# Nanobody mutations against a Coriobacterium glomerans helix-turn-helix protein

The target is a helix-turn-helix domain protein from Coriobacterium glomerans.

Target sequence: MRALTSHGLGAQPNIVPTKFSLTFTETLRALMDAKGLRQVDLQSELISKAYLSKLLRGNIKEPTWRRACAMIDALGISLDEFRALQLQGGLPR

Starting nanobody, numbered sequentially along the chain: QVQLVESGGSLVQPGGSLRLSCAASGRTLSILVMGWFRQAPGKEREFVAAIELVFGSTNYADSAKGRFTLSRDNTKNTVYLQMNSLKPDDTAVYYCAASKSPDLSTSPESYDYWGQGTQVTVSS

Folding the sequences together gives this model.
Amino acid sequence: MRALTSHGLGAQPNIVPTKFSLTFTETLRALMDAKGLRQVDLQSELISKAYLSKLLRGNIKEPTWRRACAMIDALGISLDEFRALQLQGGLPR
Amino acid sequence: QVQLVESGGSLVQPGGSLRLSCAASGRTLSILVMGWFRQAPGKEREFVAAIELVFGSTNYADSAKGRFTLSRDNTKNTVYLQMNSLKPDDTAVYYCAASKSPDLSTSPESYDYWGQGTQVTVSS
């Protein structure tokens, strides 16, 4: 897989971006707003109402991997697409 | 899985305006970009404009900048292309396209779903 670009003019090594433009929660809220989704639409065995409330209030800064995957699946997009939005959110294209 | 239906194509005089609409239906949760391409007779399909549906970022072809404005209504799963100052060179079939990727690509190969097109004719 081709890596994201890094610094410099010549050939760039394959690197993973080191900084997201948005937090997980900011990206999640943007997708929920854009798609008209409510908290109940994201709930599952791993993702309780109480958990979502804490996450959206900022009491949980980042979900565990399994919980992130579950919420992203419920949004109807892939992990790669969520990550791309998180990297580019709020930045000029 | 996703159906795109364009409307609004018409015959107009040079300098005129049109608004094209594209409504998406089906499994629309997966769509992150919607856009417009056009194809004149004997030419390849070319990029016109695209909008990323989450943050509203847009990309316009040079031929569209300053004359065309792309907007969205997420509650209706619809995008609009307002075309002003139309020229004969804008005559084409306009196709709505949608992508599961958030990239505002200018390449038709990057788009997962296509409408059947709407004819725009700019002529005296």

All structures and binding effects here are computed, not measured.

## 1. L29→V

In this binder, L29→V is predicted to reduce binding. In the baseline, initially the starting nanobody, L29 of CDR1 rests against target K35 and L37 and hydrogen-bonds to K35 through its backbone. Valine is shorter and branches close to the backbone, so it may not reach as well. The variant has no reliable pose to confirm that.

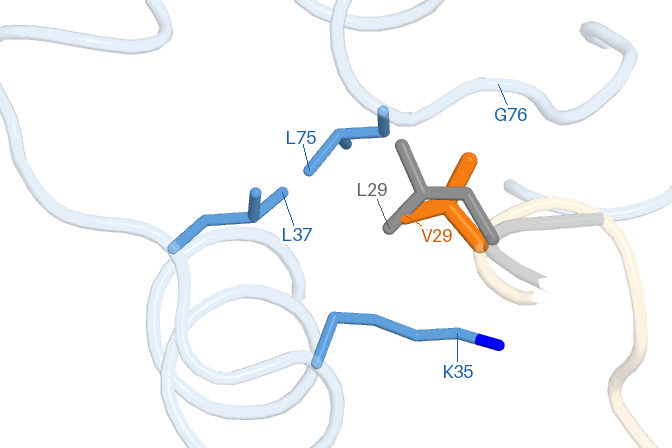
L29→V near target K35 and L37, with the old side chain in gray, the new one in orange and target residues in blue. Dashes in these pictures mark polar contacts in a single prediction; the text goes by what most predictions agree on, which may be fewer bonds.

## 2. F55→G

As a variant of the baseline, F55→G is a far weaker predicted binder. The F55 ring, in CDR2, lies against target L22, A30, L85 and G89. Glycine removes the whole side chain and makes the loop more flexible. The new binding geometry is uncertain, but uncovering that nonpolar patch is a likely cause.

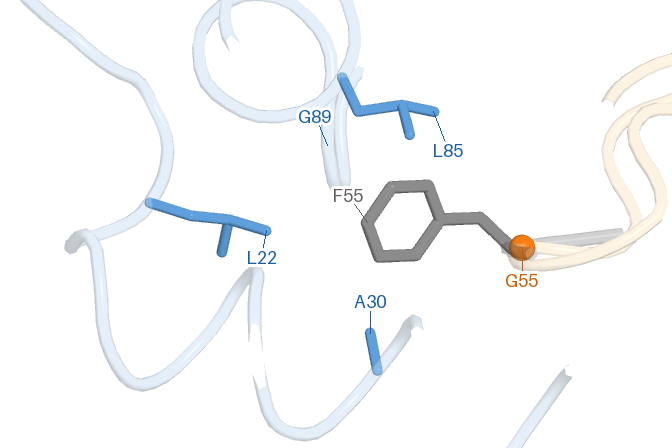
F55→G laid onto the baseline pose, with target L22, A30, L85 and G89.

## 3. S30→P and L32→W

In the modelling, S30→P with L32→W seems to hurt binding badly. Binder S30 only grazes target K35, G76 and I77, while its CDR1 neighbor L32 sits against I77, E81 and L85. Proline could distort the loop and tryptophan could crowd the site. With both changed and no dependable pose, neither can be singled out.

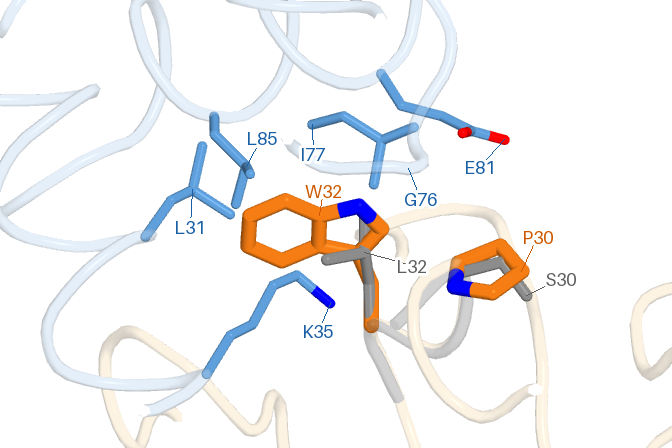
S30→P and L32→W laid onto the baseline pose, near target K35, I77, E81 and L85.

## 4. F55→L

Carrying F55→L, the binder is expected to attach less firmly. Leucine keeps the contacts with target L22 and L85 and picks up Q88, but loses A30 and G89. The penalty is milder than with glycine, which suggests that a smaller hydrophobic side chain does part of the ring's job.

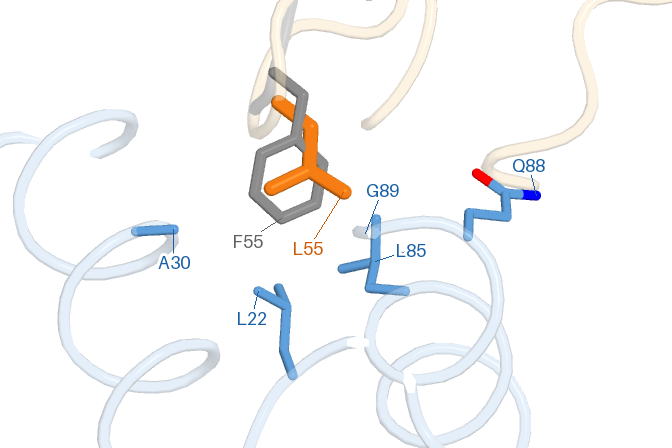
F55→L with target L22, A30, L85, Q88 and G89.

## 5. S30→T and K100→P

The likely effect of S30→T with K100→P is that predicted binding stays about the same. Threonine brushes target K35, G76 and I77 just as serine does. In CDR3, position 100 makes only marginal contact with target E81 as either lysine or proline, so the lysine's charge apparently adds little. The baseline stays as it is.

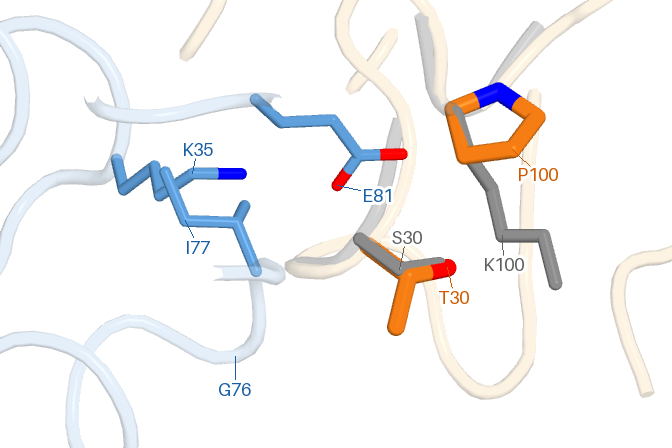
S30→T and K100→P with target K35, G76, I77 and E81.

## 6. F55→A and S57→K

In this binder, F55→A with S57→K sharply reduces predicted binding. Alanine leaves only a methyl group where the ring covers target L22, A30, L85 and G89. Binder S57, also in CDR2, has no consistent target contact to lose. Ring loss fits the earlier results, but the variant cannot be placed reliably and the lysine may contribute.

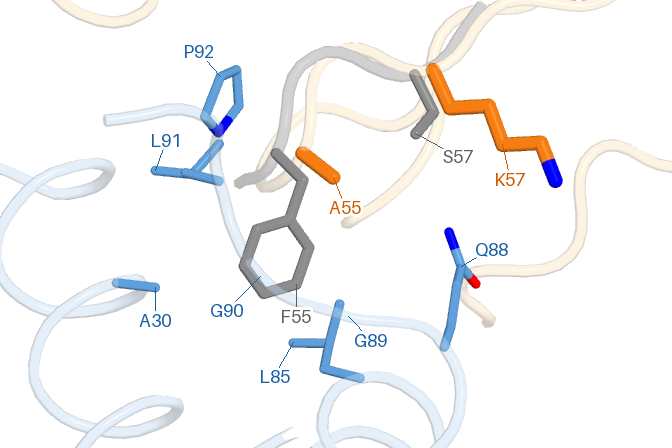
F55→A and S57→K near target A30, L85, Q88 and G89.

## 7. L29→I and L32→I

The variant with L29→I and L32→I is a weaker predicted binder than the baseline. Isoleucine matches leucine in size and is similarly hydrophobic, but branches one carbon nearer the backbone. That shape may fit poorly against target K35 and L37 at position 29, or against I77, E81 and L85 at position 32. The pose is too uncertain to say which.

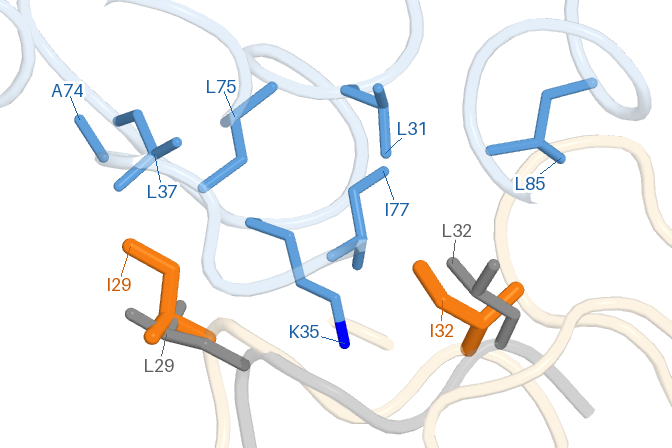
L29→I and L32→I near target K35, L37, I77 and L85.

## 8. L32→Y and F55→I

L32→Y with F55→I seems to hurt computed binding severely. Both original side chains lean on target L85, so this pair disturbs the packing around it twice, adding a bulky ring at 32 and removing one at 55. No trustworthy pose emerges, and either mutation could be responsible.

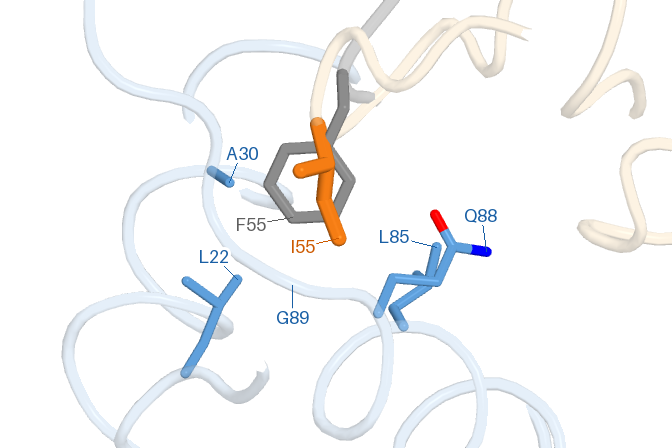
F55→I with target L22, A30, L85, Q88 and G89.

## 9. L32→F and V54→A

Carrying L32→F and V54→A, the binder is predicted to attach much less firmly. V54, in CDR2, nestles against target A30, L31, A34 and L85, and alanine could leave a gap there. Position 32 again receives an aromatic ring, which may be too large. Both explanations are tentative, since the variant has no well-defined placement.

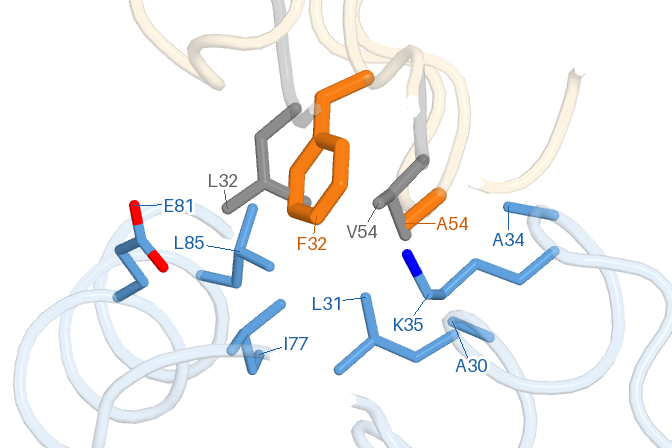
L32→F and V54→A near target A30, L31, A34, I77 and L85.

## 10. S30→N and P102→A

The likely effect of S30→N with P102→A is stronger predicted binding. Binder N30 stays peripheral, skimming target G76 and I77. In CDR3, P102 lies against target E81, A84 and L85, whereas A102 keeps the L85 contact and forms backbone hydrogen bonds to E81 and Q88. Unlike proline, alanine has a backbone NH to donate and lets the loop adjust.

Elsewhere, binder L29 gains contact with target L75, and binder E52 with L85. The new hydrogen bonds are a plausible source of the gain, though neither mutation is tested alone. Both enter the baseline.

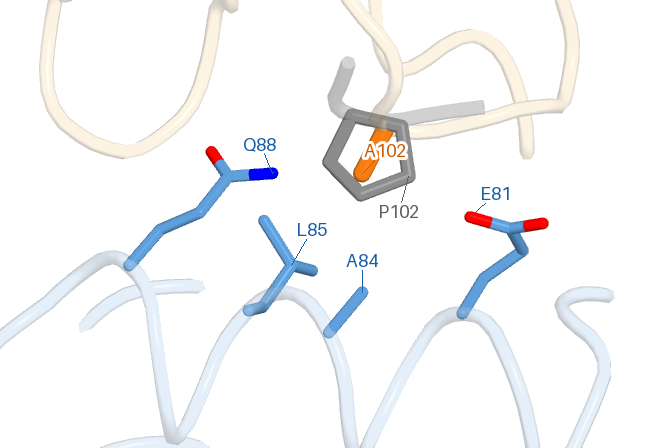
P102→A with target E81, A84, L85 and Q88.

## 11. I31→V and F55→I

In this binder, I31→V with F55→I greatly reduces predicted binding. Position 31, in CDR1, keeps its backbone hydrogen bond to target K35. I55, however, retains only L85, losing target L22, A30 and G89 along with a backbone hydrogen bond to R93 present in this baseline. Binder L32 also comes away from L85. The contacts point toward position 55, without ruling out a cost from valine.

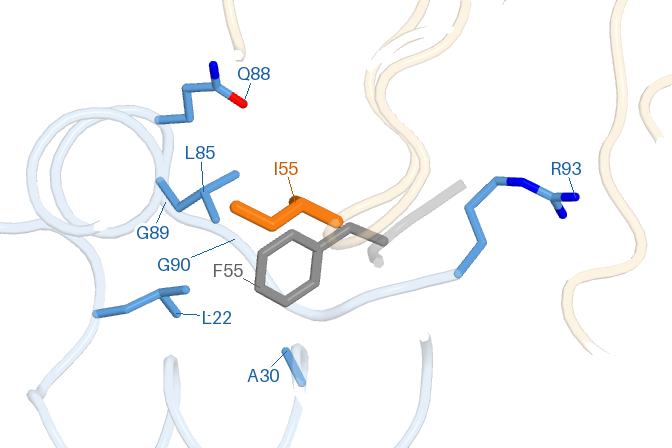
F55→I with target L22, A30, L85, G89 and R93.

## 12. E52→Q

As a variant of the baseline, E52→Q is a stronger predicted binder. E52, in CDR2, holds a negative charge against the hydrophobic target L85. Glutamine is about the same size but neutral, and it trades that contact for a hydrogen bond to target Q88. Removing the charge and gaining a polar partner probably both help. Q52 is carried forward.

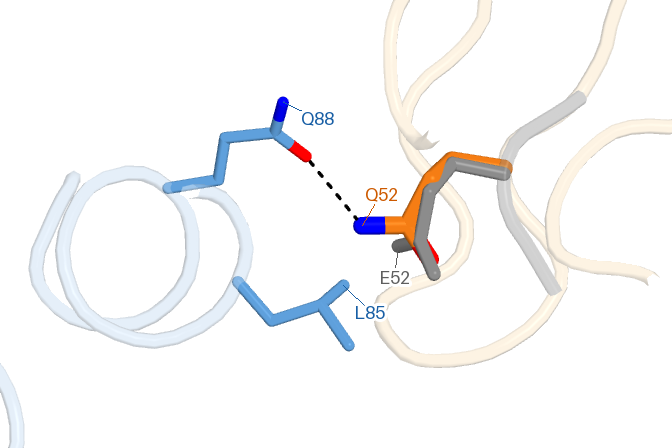
E52→Q with target L85 and Q88.

## 13. L32→I

On its own, L32→I seems to hurt predicted binding a great deal. Isoleucine still touches target I77, E81 and L85, but two backbone hydrogen bonds of the current baseline disappear: binder T28 to target K35, and binder A102 to target Q88. The altered branching may shift how the nanobody sits, so keeping the same neighbors does not guarantee the same fit.

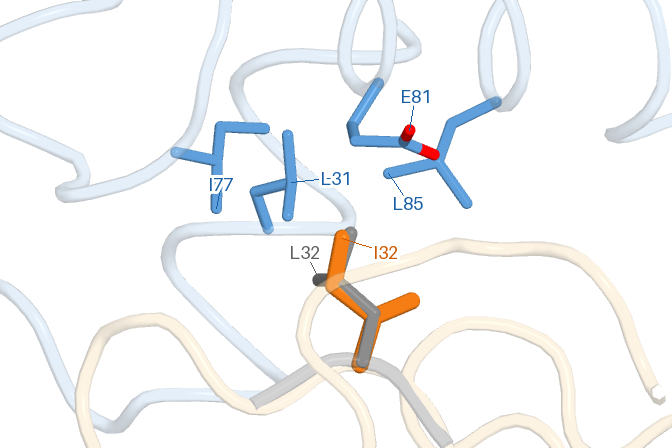
L32→I with target L31, I77, E81 and L85.

## 14. N30→S and S57→I

Carrying N30→S and S57→I, the binder is expected to attach more firmly. Position 30 returns to its original serine, with the same faint contact with target G76 and I77. Isoleucine at 57 reaches target Q88, where serine has no lasting contact. That added packing is the likelier explanation, although the two mutations are not separated. Both join the baseline.

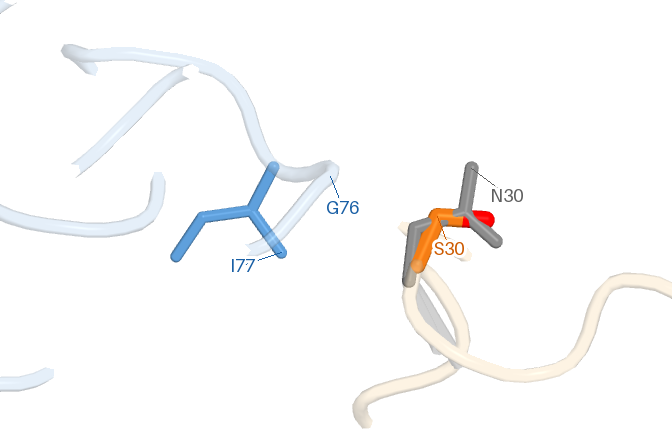
N30→S with target G76 and I77.

## 15. F55→D

The likely effect of F55→D is far weaker predicted binding. Aspartate puts a short, charged side chain where the ring covers target L22, A30, L85 and G89. It would cover less surface, and burying a carboxylate without a partner is costly. This remains an inference, as the variant's position on the target is unresolved.

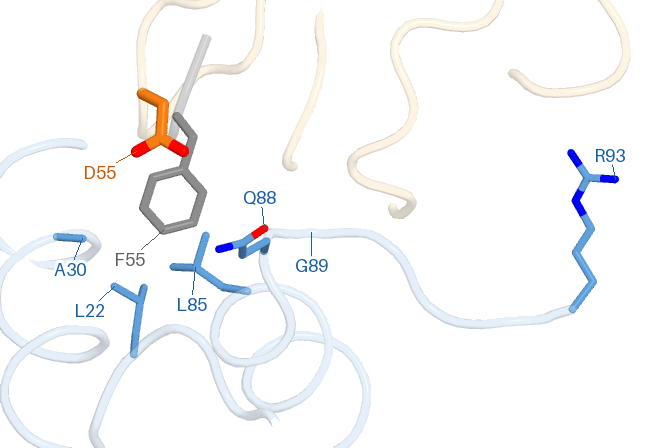
F55→D near target L22, A30, L85, G89 and R93.

## 16. L29→Q and S30→L

In this binder, L29→Q with S30→L reduces predicted binding. Q29 keeps the backbone hydrogen bond to target K35 but loses the side-chain packing against K35 and L37. Binder L30 only skims target G76, offering little in return. A polar amide probably suits position 29 less well than leucine, though the change at 30 may also count.

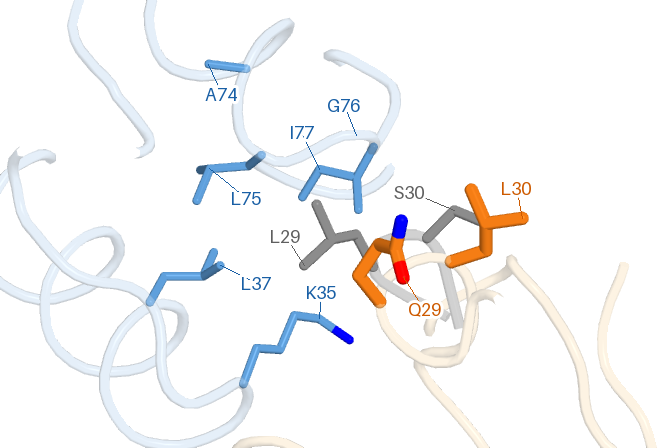
L29→Q and S30→L near target K35, L37, G76 and I77.

## The best design and what the target favors

The best design is variant 14, which differs from the start by E52→Q, S57→I and P102→A. Its predicted binding is far better, and its interface is modelled with confidence.

Final sequence: QVQLVESGGSLVQPGGSLRLSCAASGRTLSILVMGWFRQAPGKEREFVAAIQLVFGITNYADSAKGRFTLSRDNTKNTVYLQMNSLKPDDTAVYYCAASKSADLSTSPESYDYWGQGTQVTVSS

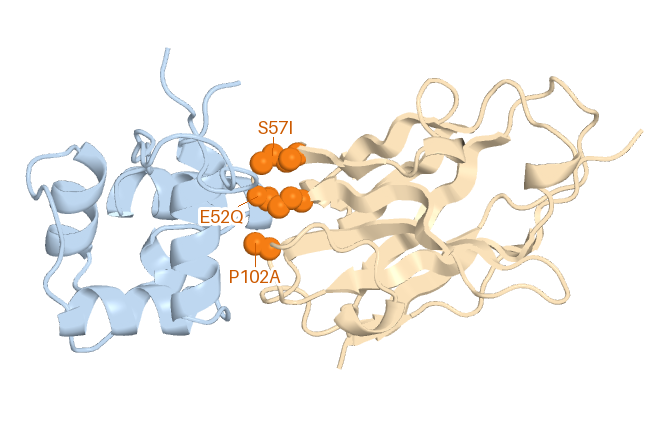
The whole final complex, with the target in pale blue, the binder in pale orange and side chains that differ from the start as orange spheres.

The predictions favor a closely fitted hydrophobic core around target L85. Binder F55 spans target L22, A30, L85 and G89, and every replacement tried scores a predicted loss, with leucine the least damaging. Position 32 favors leucine against target I77, E81 and L85. Binder V54 covers target A30, L31, A34 and L85, though its importance is never tested alone.

Beside that core, the predictions favor leucine at 29 against target K35 and L37. The backbones of binder T28, L29 and I31 hydrogen-bond to K35, and framework N74 bonds to the backbone of target A34. All three retained mutations engage target Q88: a neutral amide at 52, a hydrophobic side chain at 57, and alanine at 102, whose backbone also bonds to E81. Binder positions 30 and 100 are peripheral and appear more tolerant.

The predictions argue against shrinking or charging position 55, placing an acid at 52, and replacing the leucines at 29 and 32, even with similar side chains that branch nearer the backbone. Aromatic rings at 32 also look unfavorable, though they appear only alongside other mutations.